Nanobody mutations against an OstA-like domain

An arginine stands out among the largely greasy strand residues where this nanobody sits, offering both a positive charge and a long stem to lean on. The target is an organic solvent tolerance-like N-terminal domain-containing protein from unclassified Acidithiobacillales, possibly just one domain of it.

Target sequence: MTRRAIVIALLGVLGAHAQAAQPLAQTAPLQARAKSVELDQKTGATRYRGDVQIALGNLNVKADYLEVILREGQVSEVRAKGDPIVLRREADDVEPEIEVHAQRLEFSMATQQIELFEDISMRQGQDVLRAQTVRYHILTRRFEAKGGPGRNQRVLAVFHPREPLDIKP

Starting nanobody: QVQLVESGGGLVQPGRSLRLSCAASGYNFRYSDMAWYRQAPGKQRELVASIFLLILPSYADSVKGRFTISRDNGKNTVYLQMNSLKPEDTAVYYCNVPSRDYWGQGTQVTVSS

Modelled complex:
């Protein structure tokens, strides 16, 4: 009984010897649903396809495709595609909920950047950003947004004060 | 009240390893992004490593390949494993919650022959 439970717990990290999934389990329990999941132990890649739904702590992702590559126990690359991808970070006692839509998302350890592509919408409360390309440099915390070539693809940014401002003439 | 307490610093020889710990309380640590900074004497505080969106690590070029950030939500603790330490790594190391600008008191790391 207890030995079977121990083996199941170890296998519940997506394979008895797939230690590549261990860092994600140590960070927070990952719950993943998809029509198919492929684990390539040679490359360290896990590929989710079809109605992908990921829950990791307070982070929820919906996509058509998600690929995560682990190297040396850490996330090395992430690729996601959707129409749209929906990334939602639930509110906690510190931060309001953030919702992000995009057609494609990429992360690479080589650049340490998160990139979003095509029809990007980011919302937190009344604050809104719309763009066609977004890059977030994790180390420097610099945020860049670019529009597209069309008039309706220009960057839109709407930010509101956190506290009411007494704006009197 | 938010408290961040760093530990694990000390005096070590070049080439050795240390593991720093940051224990967090009074804050919902389990889902917060976390970062390590360091400040050498006479220098500005610099970002060393961070975890973004719970799982995306990032490192300064000077430590990439030698330092590893990790977290253990069961212990409400973030770690910085520092391997192949150099004299240039001598600094006070701080853990930080970027979204709220919360800081610990720091732990001294001295790498010296």
């Amino acid at each position: 009984m207890t030995r079977r439970a121990i083996v199941i717990a170890l296998l519940g990290v997506l394979g008895a010897h797939a230690q590549a999934a261990q860092p994600l389990a140590q960070t927070a329990p990952l719950q993943a649903r998809a029509k198919s999941v492929e684990l390539d132990q040679k490359t360290g890649a896990t590929r989710y396809r079809g109605d992908v739904q990921i829950a990791l702590g307070n982070l929820n992702v919906k996509a058509d495709y998600l690929e995560v590559i682990l190297r040396e126990g850490q996330v090395s690359e992430v690729r996601a595609k959707g129409d749209p991808i929906v990334l939602r970070r639930e509110a906690d006692d510190v931060e309001p909920e953030i919702e992000v839509h995009a057609q494609r998302l990429e992360f690479s350890m080589a650049t340490q950047q998160i990139e979003l592509f095509e029809d990007i919408s980011m919302r937190q409360g009344q604050d809104v950003l719309r763009a066609q390309t977004v890059r977030y440099h994790i180390l420097t915390r610099r945020f860049e947004a670019k529009g597209g070539p069309g008039r309706n693809q220009r960057v839109l940014a709407v930010f509101h004060p956190r506290e009411p401002l007494d704006i009197k003439p | 009240q938010v408290q961040l307490v760093e530990s694990g610093g000390g005096l070590v020889q070049p080439g050795r390893s240390l593991r720093l710990s940051c224990a967090a309380s009074g804050y919902n640590f389990r889902y917060s992004d976390m970062a390590w900074y360091r400040q050498a004497p006479g220098k500005q505080r610099e970002l060393v490593a961070s975890i973004f969106l719970l799982i995306l690590p990032s490192y300064a070029d000077s430590v990439k390949g030698r330092f590893t950030i990790s977290r253990d939500n069961g212990k409400n603790t973030v770690y910085l494993q520092m391997n192949s330490l150099k004299p240039e790594d001598t600094a006070v190391y701080y853990c930080n919650v970027p979204s709220r600008d919360y800081w610990g008191q720091g732990t001294q790391v001295t790498v010296s022959s």

All structures and binding effects here are computed estimates that no experiment has tested. Numbering is sequential along each chain, with no antibody scheme.

The arginine is the target's Arg89, which initially meets the binder's CDR1 and CDR2 loops. Each trial mutates the baseline, the best design so far, and only an improvement is carried forward.

1. Is L53I a gain, a loss or neutral for binding? Prediction: a large loss. The binder's Leu53, in CDR2, rests against the target's Leu59 and Arg89, whereas the isoleucine variant cannot be placed reliably on the target. The two side chains are equally large and similarly greasy, so shape probably matters: isoleucine branches closer to the backbone.

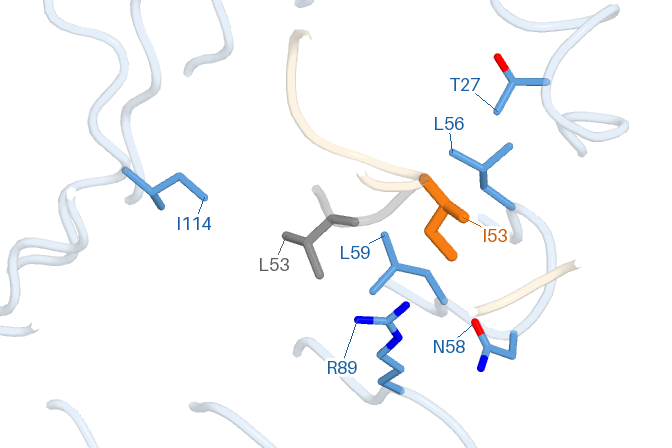
L53I laid onto the earlier design's pose, with the old side chain gray, the new one orange and target residues, including Leu59 and Arg89, blue. These views use one predicted model apiece and draw its polar contacts as dashes; the text counts only contacts that most of the models share.

2. Is Y27K harmful or helpful to the complex? Prediction: helpful. In CDR1, the binder's Tyr27 lies against the target's Val94, while lysine only grazes Asp93. The binder's Phe29 takes up the Val94 contact and its Ser99 gains a hydrogen bond to the target's Glu95, though a few contacts lapse elsewhere. A positive charge may suit this acidic target loop. Y27K joins the baseline.

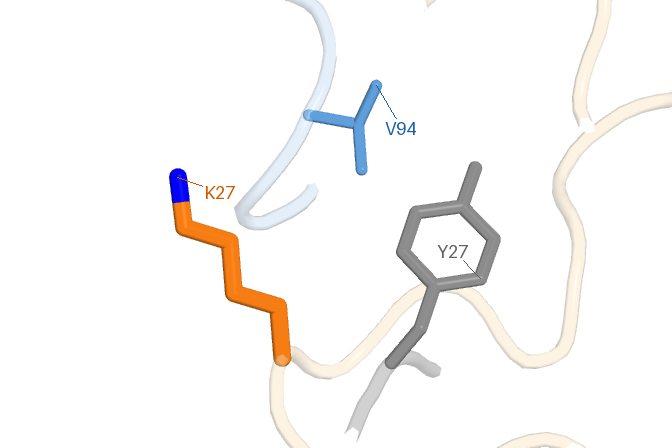
Y27K beside the target's Val94.

3. Would K27N+Y59S hurt the binder's grip? Prediction: yes, it would weaken it greatly. The binder gives up Lys27's charge near the target's Asp93, and also the CDR2 tyrosine whose side chain hydrogen-bonds to the target's Gln74. Serine is probably too short to do the same. No dependable complex emerges, and the blame cannot be divided between the mutations.

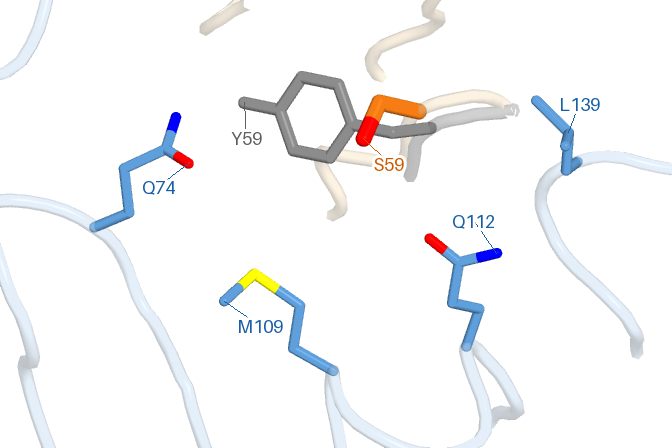
Y59S laid onto the earlier design's pose, with the target's Gln74, Met109 and Gln112.

4. After Y59K, does the binder attach better than before? Prediction: no, far less well. The binder's Tyr59 hydrogen-bonds to the target's Gln74 and, through its backbone, to Gln112; with lysine, the docking becomes uncertain. Lysine has length but no rigid ring, and serine has neither, suggesting that this position needs a polar tip held firmly in place.

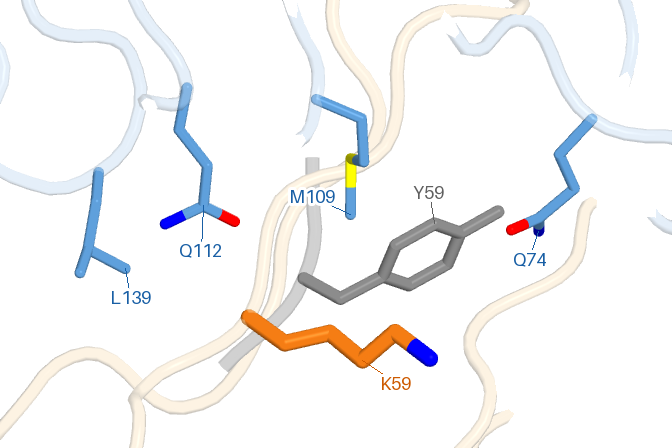
Y59K with the target's Gln74, Met109 and Gln112.

5. Should Y31Q+F52M be avoided? Prediction: yes, binding drops. The binder's Tyr31, in CDR1, covers the target's Gly57 and Asn58, while its Phe52, in CDR2, nestles against the target's Ile114, Tyr136 and Ile138. The variant has no trustworthy placement. Trading flat rings for flexible chains may loosen both patches, but either mutation could be responsible.

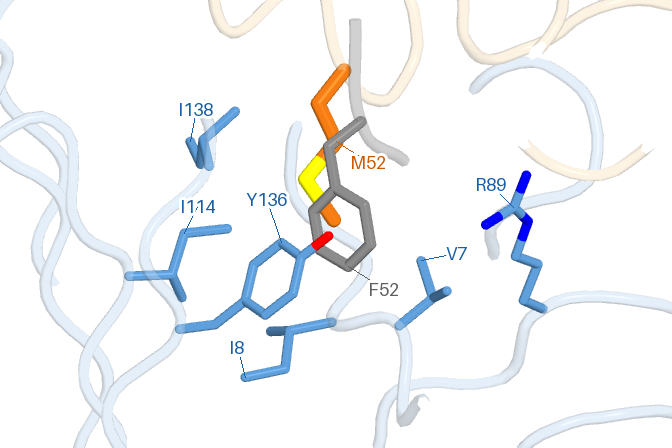
F52M with the target's Ile114, Tyr136 and Ile138.

6. Can I order F52W without worrying about losing binding? Prediction: no, binding likely drops sharply. Tryptophan keeps position 52 aromatic, yet the model no longer settles on a complex. The hydrophobic patch formed by the target's Ile114, Tyr136 and Ile138 may fit phenylalanine closely, with little room for a double ring.

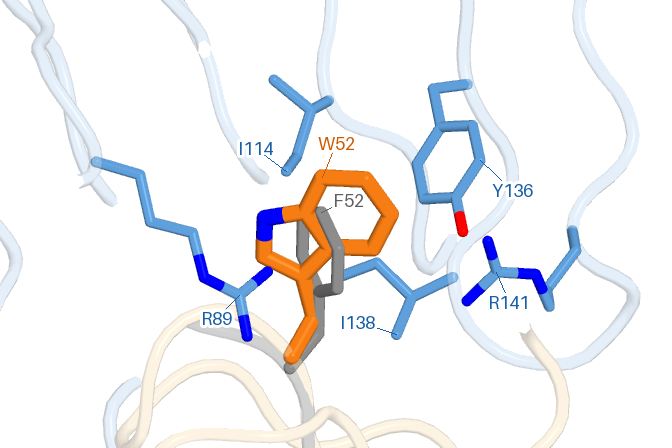
F52W with the target's Ile114, Tyr136, Ile138 and Arg141.

7. Does L53F count as a gain, a loss or neutral? Prediction: a large loss. A ring replaces the binder leucine that touches the target's Leu59 and Arg89, and the binding geometry is left unresolved. Together with the isoleucine result, this suggests that being hydrophobic is not enough here without leucine's size and branching.

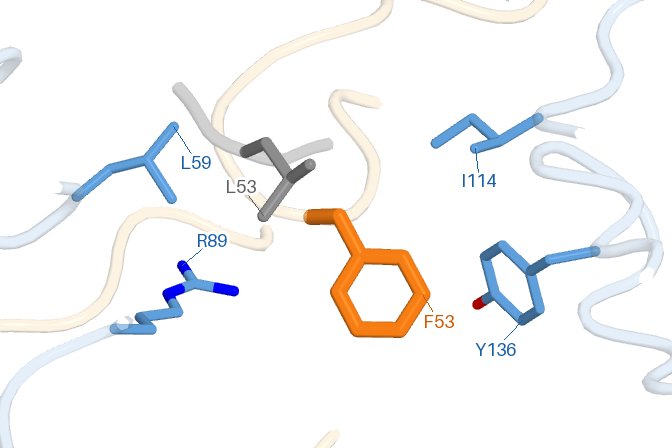
L53F laid onto the earlier design's pose, with the target's Leu59, Arg89 and Ile114.

8. Does L53Q+R100M harm or help the complex? Prediction: it harms it greatly. Glutamine brings a polar amide to the spot beside the target's Leu59. Methionine removes the charge of the binder's Arg100, in CDR3, which lies against Val94 in the target's acidic loop. No credible docking results. The loss fits the sensitivity of position 53, although R100M may contribute.

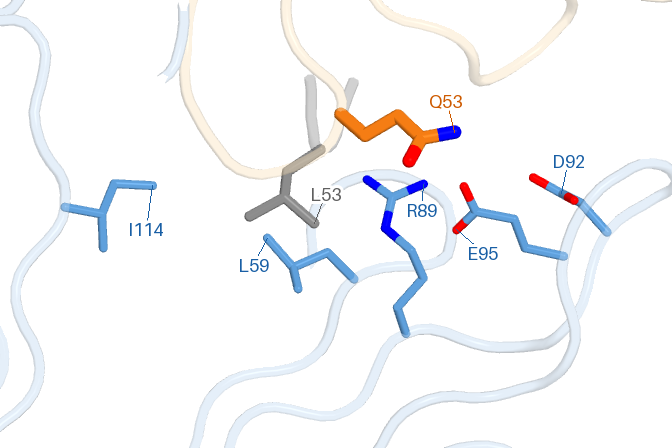
L53Q with the target's Leu59, Arg89 and Ile114.

9. Would D33Y weaken the binder's hold? Prediction: yes, severely. The binder's Asp33, in CDR1, forms a salt bridge with the target's Arg89. Tyrosine is neutral and much bulkier, and the variant finds no convincing position on the target. Losing the charge pair is a likely cause, perhaps compounded by crowding.

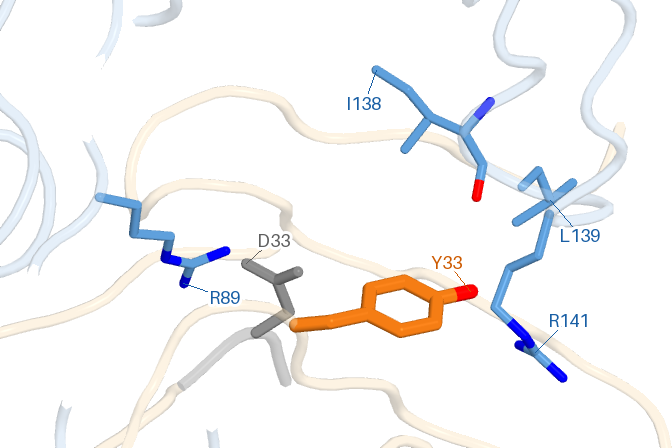
D33Y laid onto the earlier design's pose, with the target's Arg89, Leu139 and Arg141.

10. With L56F, does the binder attach better than before? Prediction: yes, it attaches better. The binder's Leu56, in CDR2, sits among the target's Val75, Phe107, Ile114 and Ile138. Phenylalanine keeps the last three neighbors and reaches Val78 in place of Val75, plausibly filling this greasy pocket more fully. Other contacts rearrange, and the binder's Tyr31 loses its backbone hydrogen bond to the target's Arg89. L56F joins Y27K in the baseline.

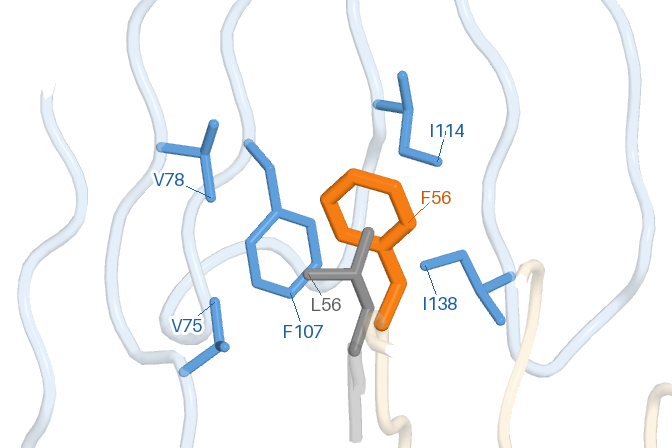
L56F with the target's Val75, Val78, Phe107, Ile114 and Ile138.

11. Is F29Y+S32T a pair to avoid? Prediction: yes, binding falls. Both mutations are in CDR1. Tyrosine meets the target's Val94 as phenylalanine does, while threonine keeps serine's contact with Glu95, touches Val94 and adds a hydrogen bond to Asp92. However, the binder's Lys27 leaves the target's Val94, and its Leu53 leaves Arg89. Those losses may outweigh the new bond, but this trial cannot separate the two mutations.

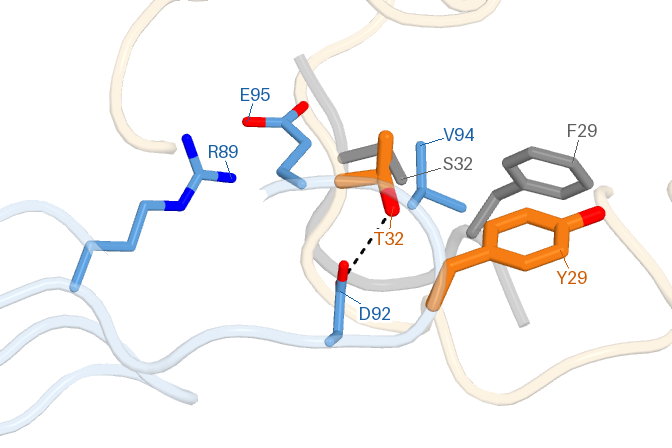
F29Y+S32T with the target's Arg89, Asp92, Val94 and Glu95.

12. Can I order P57I and expect to keep binding? Prediction: no, binding likely drops. The binder's Pro57, in CDR2, touches the target's Gln74 and Met109, and isoleucine retains only Gln74. The binder's Tyr59 and framework Lys64 also stop nestling against Met109. Proline's rigidity may be what shapes this stretch around the methionine.

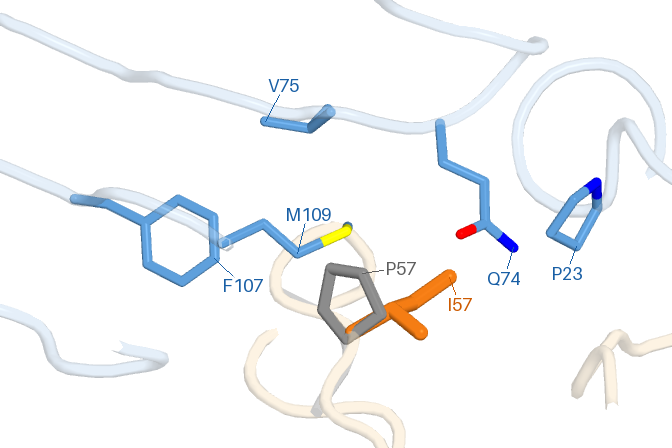
P57I with the target's Gln74, Phe107 and Met109.

13. How would you label S99Y: gain, loss or neutral? Prediction: loss. The binder's Ser99, in CDR3, hydrogen-bonds to the target's Glu95. Tyrosine instead leans on Glu95 and Pro96, while the binder's Ser32 and Lys27 lose touch with that target loop. A small, well-placed hydroxyl seems to suit the glutamate better than a broad ring.

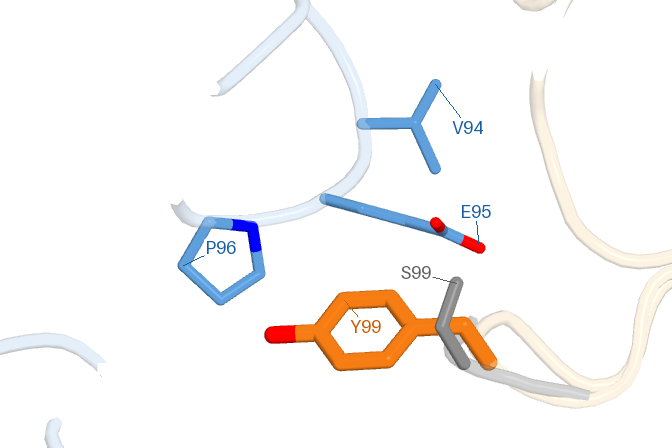
S99Y with the target's Val94, Glu95 and Pro96.

14. Is F29Y alone harmful or helpful? Prediction: harmful. Either ring rests on the target's Val94. The binder's Lys27 again loses that valine, though its Asn28 gains a hydrogen bond to the target's Asp93. These contacts do not clearly explain the decline. Still, F29Y could account for the loss in trial 11, leaving the effect of S32T unknown.

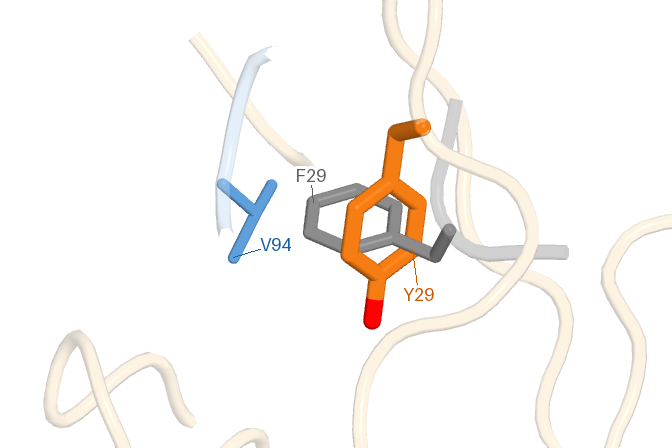
F29Y beside the target's Val94, with the old binder laid onto the new pose.

15. Would S32A+S58A hurt the binder's grip? Prediction: no, it would improve it. In CDR1, Ala32 keeps serine's contact with the target's Glu95 and adds Val94. In CDR2, Ala58 gives up hydrogen bonds to the target's Gln112 and the backbone of Leu139, but stays snug against Gln112, Ile138 and Leu139. Small nonpolar groups may suit these partly greasy spots, though neither mutation can be credited alone. Both join the baseline.

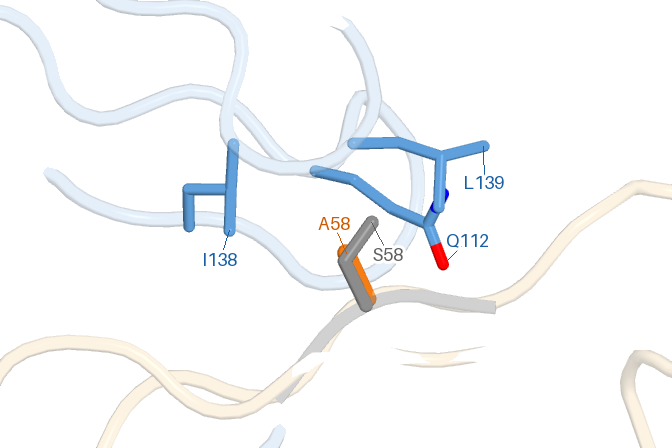
S58A with the target's Gln112, Ile138 and Leu139.

16. After D33L, does the binder attach any better? Prediction: no, far less well. The binder's Asp33 pairs with the target's Arg89 but also lies near the like-charged Glu95. Leucine removes both the attraction and the repulsion, and no reliable complex is found. Since leucine is much closer to aspartate in size than tyrosine is, the missing salt bridge is the simplest explanation for both losses.

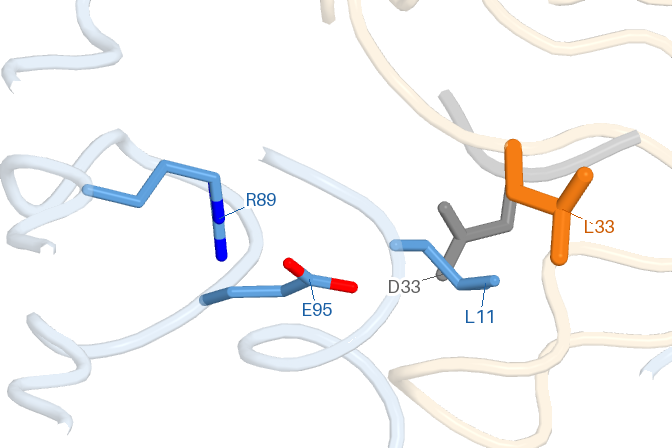
D33L with the target's Arg89 and Glu95.

17. Should F29Y+A58I be avoided? Prediction: yes, binding drops steeply. The binder's Tyr29 still meets the target's Val94, and its Ile58 has alanine's target neighbors, Gln112, Ile138 and Leu139. Yet the whole binder shifts, separating its Phe56 from the target's Ile138 and its Pro98 from Arg141. Isoleucine may be too bulky here, but it is not tested alone, and F29Y is already unfavorable on an earlier baseline.

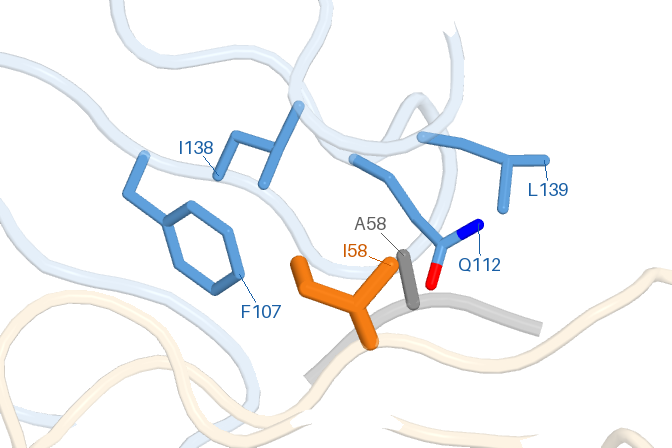
A58I with the target's Phe107, Gln112, Ile138 and Leu139.

The best design overall comes from trial 15 and carries Y27K+S32A+L56F+S58A. It is predicted to bind far better than the starting nanobody, with a confidently modeled interface.

Final nanobody: QVQLVESGGGLVQPGRSLRLSCAASGKNFRYADMAWYRQAPGKQRELVASIFLLIFPAYADSVKGRFTISRDNGKNTVYLQMNSLKPEDTAVYYCNVPSRDYWGQGTQVTVSS

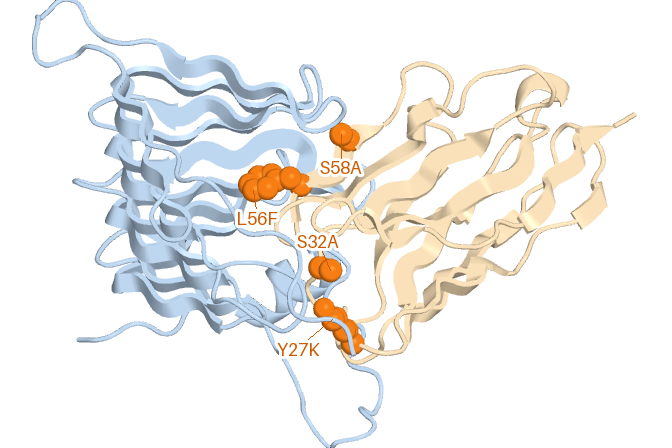
The whole final complex, with the target pale blue, the binder pale orange and the side chains that differ from the start as orange spheres.

Against this target, the predictions favor a closely fitted hydrophobic CDR2: Phe52 against the target's Ile114 and Tyr136, Leu53 against its Leu87 and Arg89, and Phe56 in the pocket lined by its Val78, Phe107, Ile114 and Ile138. They also favor the binder's rigid Pro57 beside the target's Met109, and its Tyr59 reaching the target's Gln74. For Arg89, the preferred partner is a negative charge, the binder's Asp33.

Along the target's acidic loop, from Asp92 to Glu95, the predictions favor lysine over tyrosine at binder position 27, phenylalanine at 29 and a hydrogen-bonding serine at 99. Small side chains fare well at binder positions 32 and 58, with alanines favored as a pair. The changes they disfavor are removing the charge at 33, reshaping Leu53, replacing Pro57 or Tyr59, enlarging Phe52 or Ser99, adding a hydroxyl to Phe29 and, less certainly, adding bulk at 58.